# Designing a minibinder for a putative TetR family transcriptional regulator from Bacilli

Target sequence: MQIDKEQTLFAAARELFLEQGFKKTNIAAITKQANVAVGTFYKYYSSKKEIFYEVYQAENEAAKYKIVSQIDTRQPPKEIIKQFITTIIQTSKQNPILAEWYRNSEVSQLITNHDKNKNAWQDSLVYSFLIENIERWQASGEFRQDIDRKTTLALFNALVVVDNHKEEIRTNNYPQVLEILADMIVDGLSANK

Starting binder sequence: MLQTEEDKKQFKKMKRHLRVYYPAKTYDKAKYYVVVMKKAREKYEDFELSEEEERIIKEVESL

Computed backbone of the complex, before any changes:
């Protein structure tokens, strides 16, 4: 069987990003560990930023799936959303690749800019999880009826926008601000009307 | 339903993730890509898995 050079590059980059972070990893180190020529790297990736984005997204999607799969959806909306947000933040801080989002403004800008060609909150699994639960909570009366589904989804998308601009908040207690905002949104949506 | 060219690029990427996460013993992450593979197989008539990919899926599911 022929060795998949793109797979080898991806695996090498992932290991180096875990071990020494985005800043200290360069293309030469990745290609050396993958045992391929630098020219081969450029057949698959245009830059260190591009391969980091691919690795980051792979880690992020898998982490979110694990979290979603562990949530008991029989809980009230507040408990489900609180568990999701808190666990994502904790999981991200414990994964050196995902932690770059909070610790490295170059990385957070890279991820935000790359996502401009996609809806920033358009995640096929996590987005579907939220849609299905919001639909259920509106149908059951757990969420207020005078705010439609589209606006409710936009309120949760606002959290993604806030997270993309976290440096502009100018606070020492981020991401606690994000957790509090999520809590306030669910309380407002759960108010009797 | 048949895959588009964009679908084929995405599934090639997801198969790579499965093959990277399985040997690295990151089975919790590999499980996500197994779900992706199984959903693709159910949705698309032309979706194919190699013998190695089928073996990996079987092993991950047994964990």
């Amino acid at each position: 069987m022929q060795i998949d050079k793109e797979q080898t590059l991806f695996a090498a980059a992932r290991e180096l990003f875990l071990e020494q972070g985005f800043k200290k990893t360069n293309i030469a180190a990745i290609t050396k560990q993958a045992n391929v020529a630098v020219g081969t790297f450029y057949k698959y990736y245009s830059s260190k930023k591009e391969i980091f984005y691919e690795v980051y997204q792979a880690e992020n999607e898998a982490a979110k799936y694990k979290i979603v799969s562990q949530i008991d959806t029989r809980q009230p909306p507040k408990e489900i959303i609180k568990q999701f947000i808190t666990t994502i933040i904790q999981t991200s801080k414990q994964n050196p690749i995902l932690a770059e989002w909070y610790r490295n403004s170059e990385v957070s800008q890279l991820i935000t800019n790359h996502d401009k060609n996609k809806n920033a909150w358009q995640d096929s699994l996590v987005y579907s999880f939220l849609i299905e639960n919001i639909e259920r909570w509106q149908a059951s009366g757990e969420f207020r009826q005078d705010i439609d589904r589209k606006t409710t989804l936009a309120l949760f998308n606002a959290l993604v926008v806030v997270d993309n601009h976290k440096e502009e908040i100018r606070t020492n207690n981020y991401p606690q601000v994000l957790e509090i905002l999520a809590d306030m949104i669910v309380d407002g949506l759960s108010a009797n009307k | 339903m048949l895959q588009t060219e964009e679908d084929k690029k995405q599934f090639k990427k997801m198969k790579r993730h499965l093959r990277v996460y399985y040997p690295a013993k990151t089975y919790d992450k590999a499980k996500y890509y197994v779900v992706v593979m199984k959903k693709a197989r159910e949705k698309y008539e032309d979706f194919e898995l190699s013998e190695e990919e089928e073996r990996i899926i079987k092993e991950v599911e047994s964990l």

All structures and binding effects described here are computed predictions, not laboratory measurements.

## 1. E52N

What happens when the binder's E52 becomes asparagine? This candidate ranks far worse than the starting design, our initial baseline. E52 lies in the binder's third helix and has no lasting contact with the target, yet with N52 the binder cannot be placed reliably. The substitution removes a negative charge and introduces a residue less suited to helices, which might unsettle the fold, but the contacts offer no explanation.

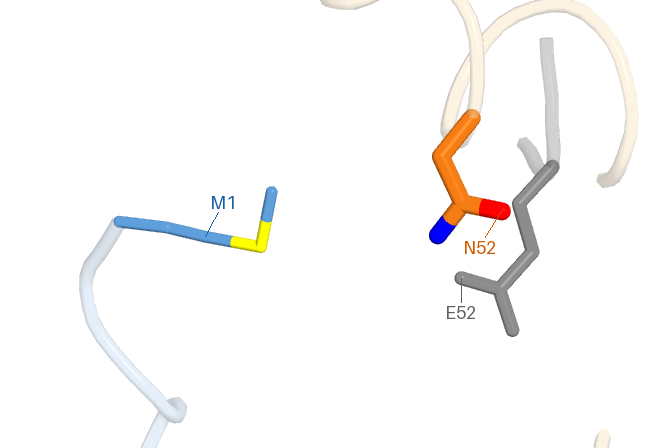
E52N is shown with the target's M1, with the old side chain in gray, the new one in orange and the target in blue. These views use one predicted model apiece and draw its polar contacts as dashes; the discussion ignores those that don't recur across predictions.

## 2. Y21F

How does phenylalanine fare in place of the binder's Y21? It is predicted to diminish binding sharply. In the baseline, this first-helix tyrosine rests against the target's R14, A58 and E59 and hydrogen-bonds to E59. With F21, no dependable binding arrangement emerges. Phenylalanine keeps the ring and lacks only the hydroxyl, so the hydrogen bond probably matters.

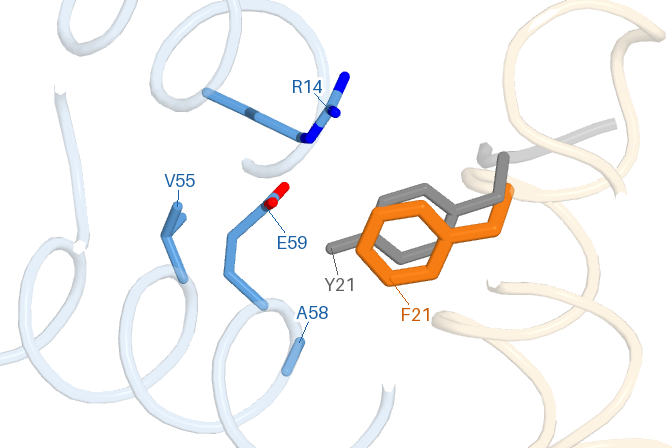
Y21F is shown with the target's R14, V55, A58 and E59.

## 3. Y32I

What does Y32I do in the binder's second helix? The candidate is predicted to bind much more weakly than the baseline. Y32 spreads its ring across the target's E61, A62, Y65 and L125, whereas the isoleucine version has no trustworthy position on the target. A short, branched side chain probably cannot cover the same surface.

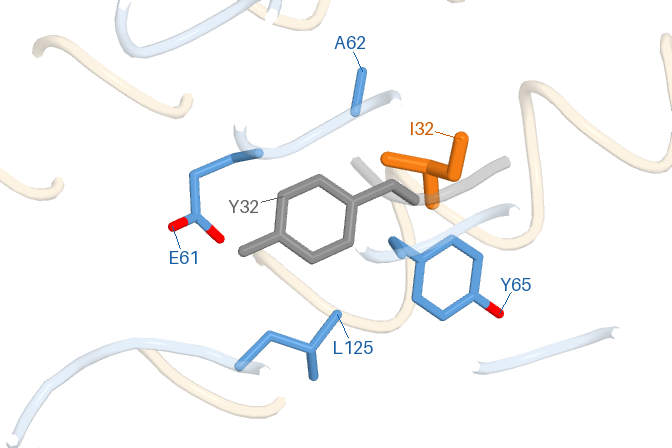
Y32I is shown with the target's E61, A62, Y65 and L125.

## 4. Y21D

What if the binder's Y21 becomes aspartate? Y21D ranks far below the baseline, and where the binder sits becomes uncertain. Aspartate is polar, but it has neither the ring that meets the target's R14 and A58 nor tyrosine's reach toward E59. Its negative charge may also be unwelcome near that glutamate.

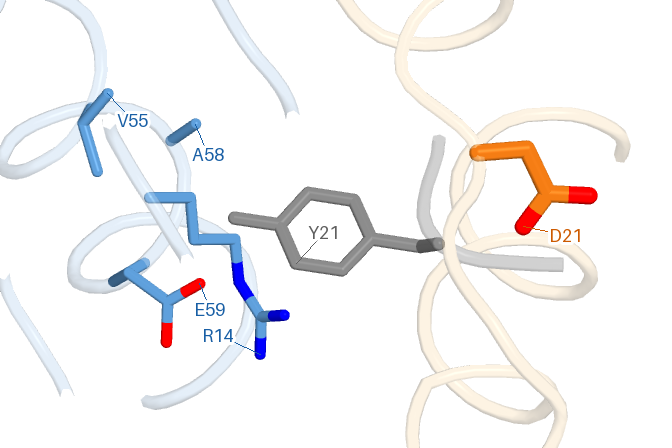
Y21D, laid onto the earlier design's pose, is shown with the target's R14, V55, A58 and E59.

## 5. Y33L

How does the binder respond to Y33L? Predicted binding is far weaker. Y33, in the second helix, lies against the target's A58 and hydrogen-bonds to its backbone. Leucine offers a hydrophobic surface but no side-chain hydrogen bond, a plausible reason why this candidate finds no convincing fit.

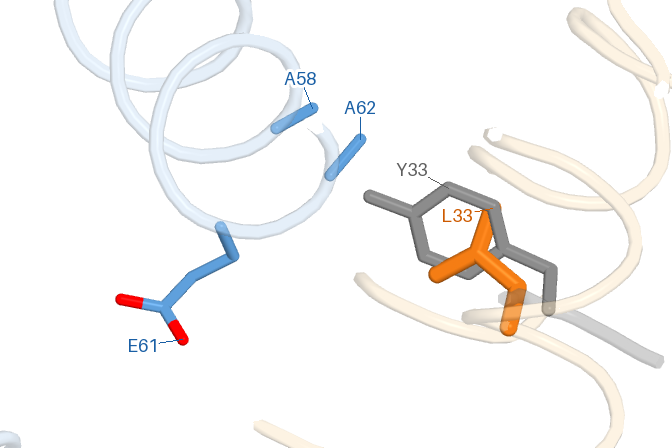
Y33L is shown with the target's A58, E61 and A62.

## 6. Y21K

What about lysine at binder position 21? Y21K also ranks much worse, with no reliable placement on the target. Lysine could in principle pair with the target's E59, but it is flexible, lacks a ring and would bring a positive charge near the target's R14. Taken together, the substitutions here suggest that the site needs tyrosine's ring and hydroxyl in combination.

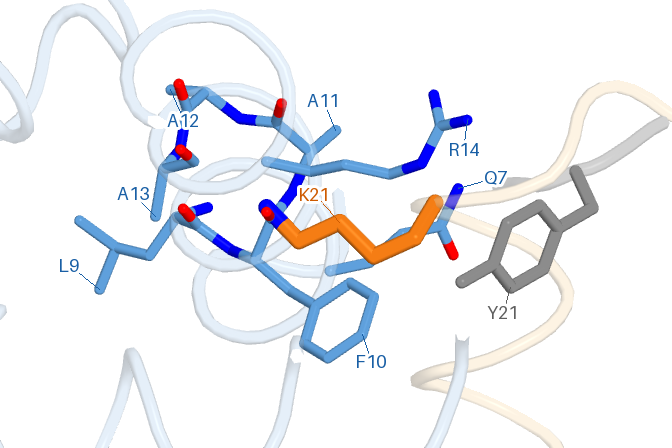
Y21K, laid onto the earlier design's pose, is shown with target residues including Q7, F10, A11 and R14.

## 7. V35I and E52I

What comes of placing isoleucine at both binder positions 35 and 52? The pair is predicted to diminish binding greatly. In the baseline, V35 in the second helix touches the target's Y65, while E52 makes no consistent target contact. The candidate's bound structure is too uncertain to interpret. Extra bulk might crowd Y65, or losing E52 might be costly in itself, as E52N hints, but neither substitution can be singled out.

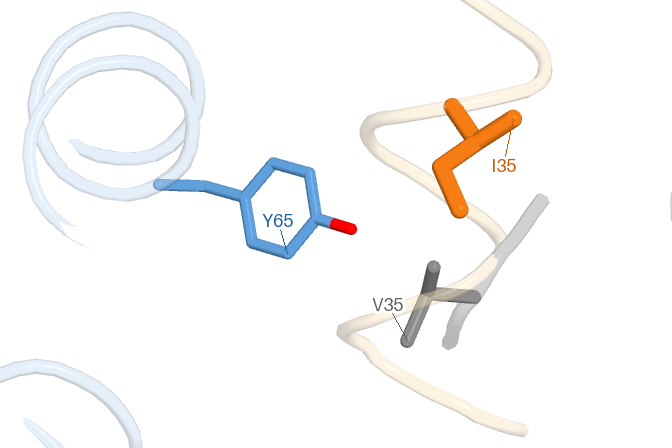
V35I, laid onto the earlier design's pose, is shown with the target's Y65.

## 8. R16H

What is the effect of R16H in the binder's first helix? It ranks far worse, so the starting design remains the baseline. R16 runs alongside the target's E6 and Q7 and forms a salt bridge with E6. Histidine is shorter and mostly uncharged at neutral pH, so it probably cannot sustain that pairing, and the candidate has no well-defined binding position.

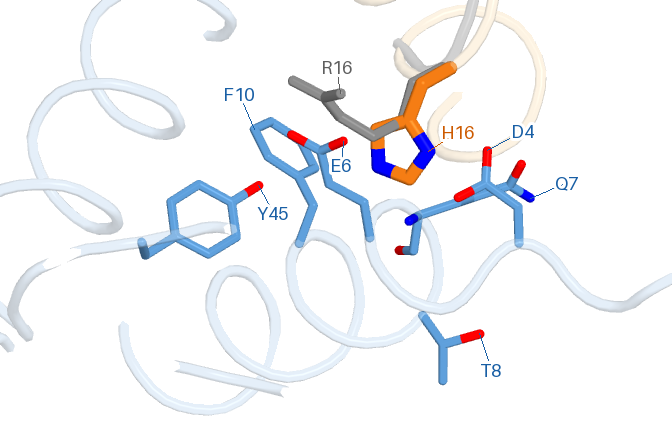
R16H, laid onto the earlier design's pose, is shown with target residues including D4, E6, Q7 and F10.

## 9. M14R and H17Y

How do M14R and H17Y fare together in the binder's first helix? This candidate is predicted to bind more tightly and becomes the baseline. M14 has no stable target contact, but the arginine replacing it forms a salt bridge with the target's E61 and leans against W121. Y17 keeps histidine's contacts with the target's F10 and A58 and adds a hydrogen bond to the backbone of E54.

Elsewhere, the binder's Y33 gains a hydrogen bond to the target's E61, and the binder's V35 meets the target's L125. Both new side chains seem suited to a surface that mixes acidic and aromatic groups, though their separate contributions are unknown.

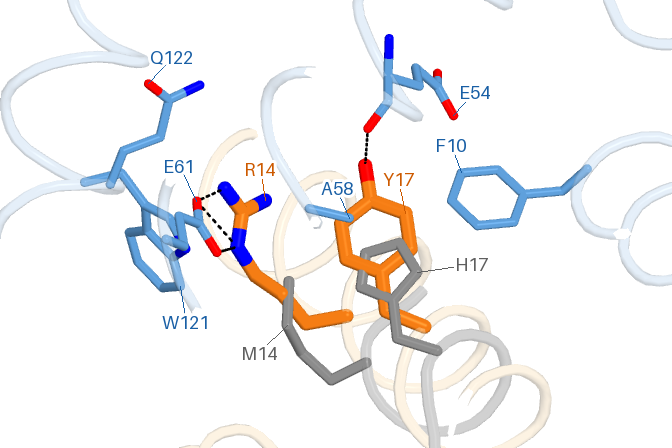
M14R and H17Y are shown with the target's F10, E54, A58, E61, W121 and Q122.

## 10. P23K

What follows when lysine replaces the binder's P23? The candidate ranks better, and P23K joins the baseline. The first-helix proline has no persistent contact with the target, and the lysine only grazes the target's Q7, which hardly explains the gain. Proline constrains the backbone and cannot donate a backbone hydrogen bond, so replacing it may let this end of the helix settle more favorably.

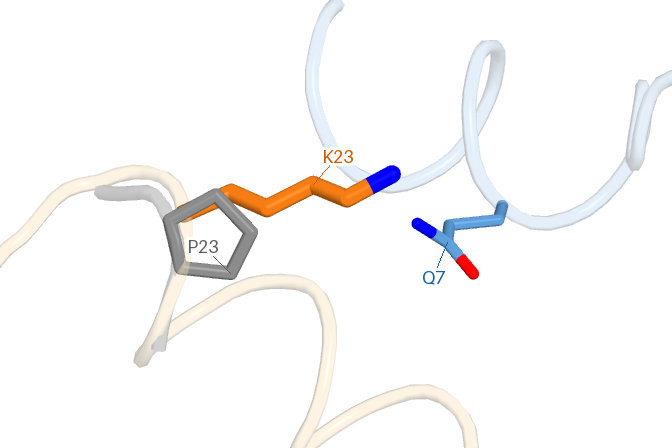
P23K is shown with the target's Q7.

## 11. A24F

What does phenylalanine do at the neighboring binder position, 24? A24F is predicted to bind far more weakly than the baseline. The small A24 just brushes the target's R14, while F24 presses against the target's A11. Meanwhile, the binder's Y21 loses both its packing against the target's E59 and its hydrogen bond to that residue's backbone. The bulky ring appears to win a contact at the cost of disturbing a more valuable one.

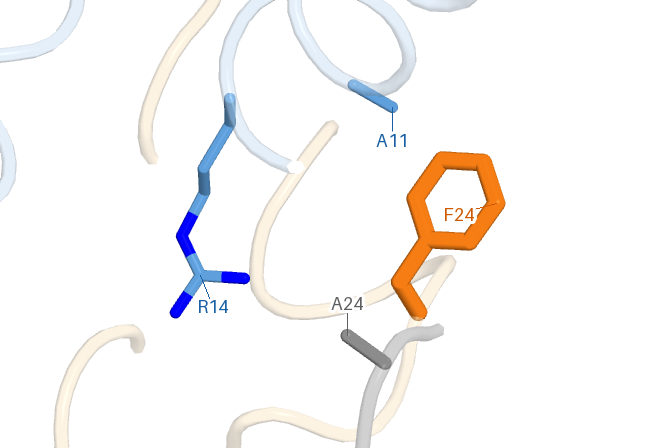
A24F is shown with the target's A11 and R14.

## 12. Q10H and Y32I

How does the binder fare with Q10H and Y32I combined? The candidate ranks worse, and neither substitution is kept. In the first helix, H10 preserves glutamine's contact with the target's W121 and adds a hydrogen bond to it. I32 still meets the target's A62 and Y65 but trades E61 for K66. The binder's V36 also comes against Y65, while its R16 loses a salt bridge to the target's E54.

Y32I alone ranks far worse in the starting design, making it the likelier cause, but this pairing does not separate the two effects.

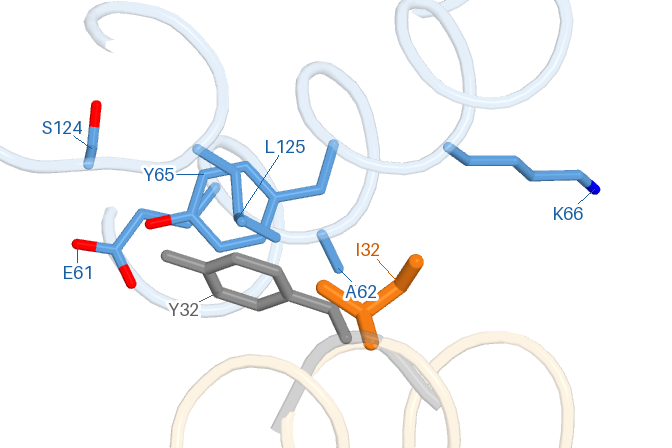
Y32I is shown with target residues including E61, A62, Y65 and K66.

## 13. Y33I

What happens with isoleucine at binder position 33? The substitution is predicted to diminish binding severely. In the current baseline, Y33 hydrogen-bonds to the target's E61 and to the backbone of A58. With I33, the binder has no credible placement. Like leucine, isoleucine lacks the ring and hydroxyl, which suggests that hydrophobic bulk alone is not enough here.

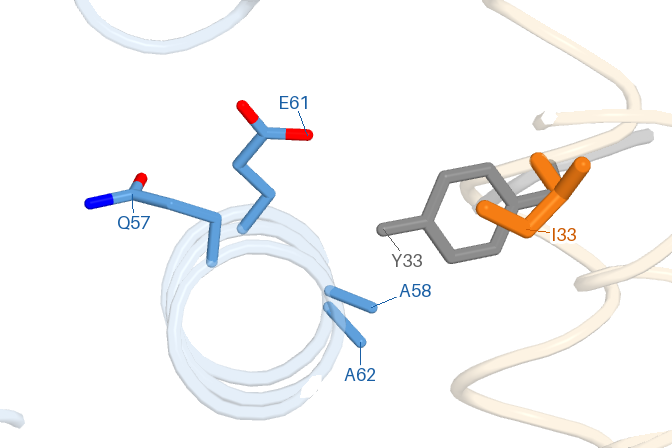
Y33I is shown with the target's Q57, A58, E61 and A62.

## 14. T26E

How does T26E affect the binder? It is predicted to boost binding and is carried into the baseline. T26, in the loop between the first two helices, makes only glancing contact with the target's R14. The longer, negatively charged glutamate forms a salt bridge with that arginine, a likely source of the gain.

The binder's own R14 also gains a hydrogen bond to the target's Q57. Its Y17 hydrogen-bonds to the backbone of the target's E54 again, a contact missing from the preceding baseline.

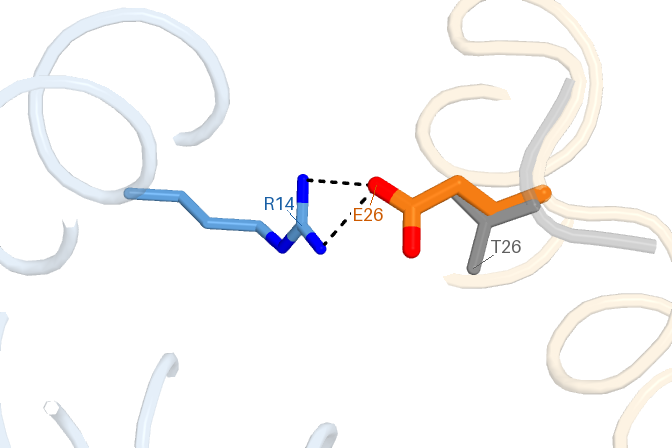
T26E is shown with the target's R14.

## 15. K29A

What if the binder's K29 is trimmed to alanine? The candidate ranks about the same, and the baseline keeps its lysine. K29, in the second helix, forms a salt bridge with the target's E59 and rests against A62, but also sits near the like-charged R14 of the target. Alanine retains just a faint touch on A62, so losing an attraction may be offset by relieving a repulsion.

Other contacts shift too: the binder's Y33 gains packing against the target's A58, while its R16 loses contact with the target's F10. The hydrogen bonds gained with T26E disappear, suggesting that they are not decisive.

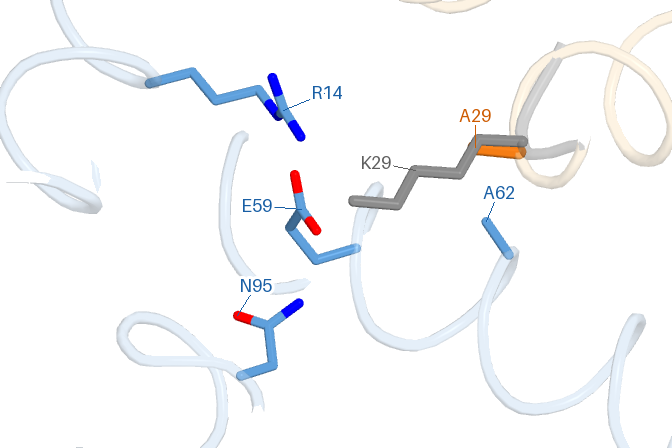
K29A is shown with the target's R14, E59, A62 and N95.

## 16. S50T

What does S50T do in the loop before the binder's third helix? Predicted binding is essentially unchanged, and the baseline stays as it is. Neither serine nor threonine makes a sustained target contact, so the added methyl group seems to have little to act on.

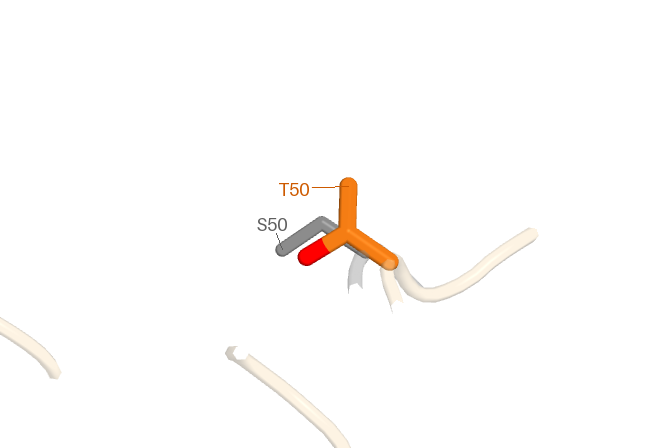
S50T is shown with no target residue close enough to be drawn.

## What this target wants from a binder

The best design carries M14R, H17Y, P23K and T26E. It ranks far better than the starting design, and its interface is predicted with confidence.

Final binder sequence: MLQTEEDKKQFKKRKRYLRVYYKAKEYDKAKYYVVVMKKAREKYEDFELSEEEERIIKEVESL

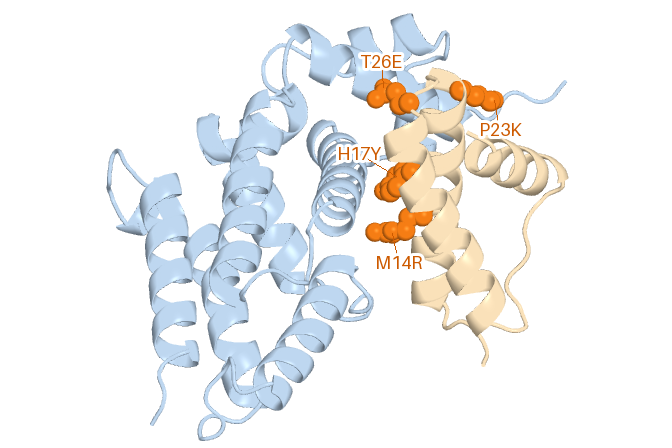
The final complex shows the target in pale blue, the binder in pale orange and the side chains that differ from the start as orange spheres.

The predictions favor tyrosines along the target's helical stretch from E54 to Y65. Binder positions 21 and 33 appear to need a ring with a hydroxyl, reaching the target's E59 from 21 and its A58 backbone and E61 from 33. Position 32 favors a broad ring over the target's E61, A62 and Y65. Tyrosine at 17, introduced together with arginine at 14, combines packing against the target's F10 and A58 with hydrogen bonding.

Around these rings, the predictions favor long side chains with complementary charges: arginine at 14 for the target's E61, arginine at 16 for its E6 and E54, and glutamate at 26 for its R14. The binder's K13, R19 and D28 form salt bridges with the target's E54, D4 and K66, respectively, although their importance is untested. Its Q10, F11 and R14 meet the target's W121, while V20 fits against the target's Q7, F10 and A11, and V35 against Y65.

Lysine is preferred to proline at binder position 23, while positions 29 and 50 tolerate the substitutions tried. The predictions argue against aliphatic replacements for the interface tyrosines, histidine at 16 and a bulky ring at 24. They also favor leaving the binder's E52 alone, even though its contacts do not reveal why.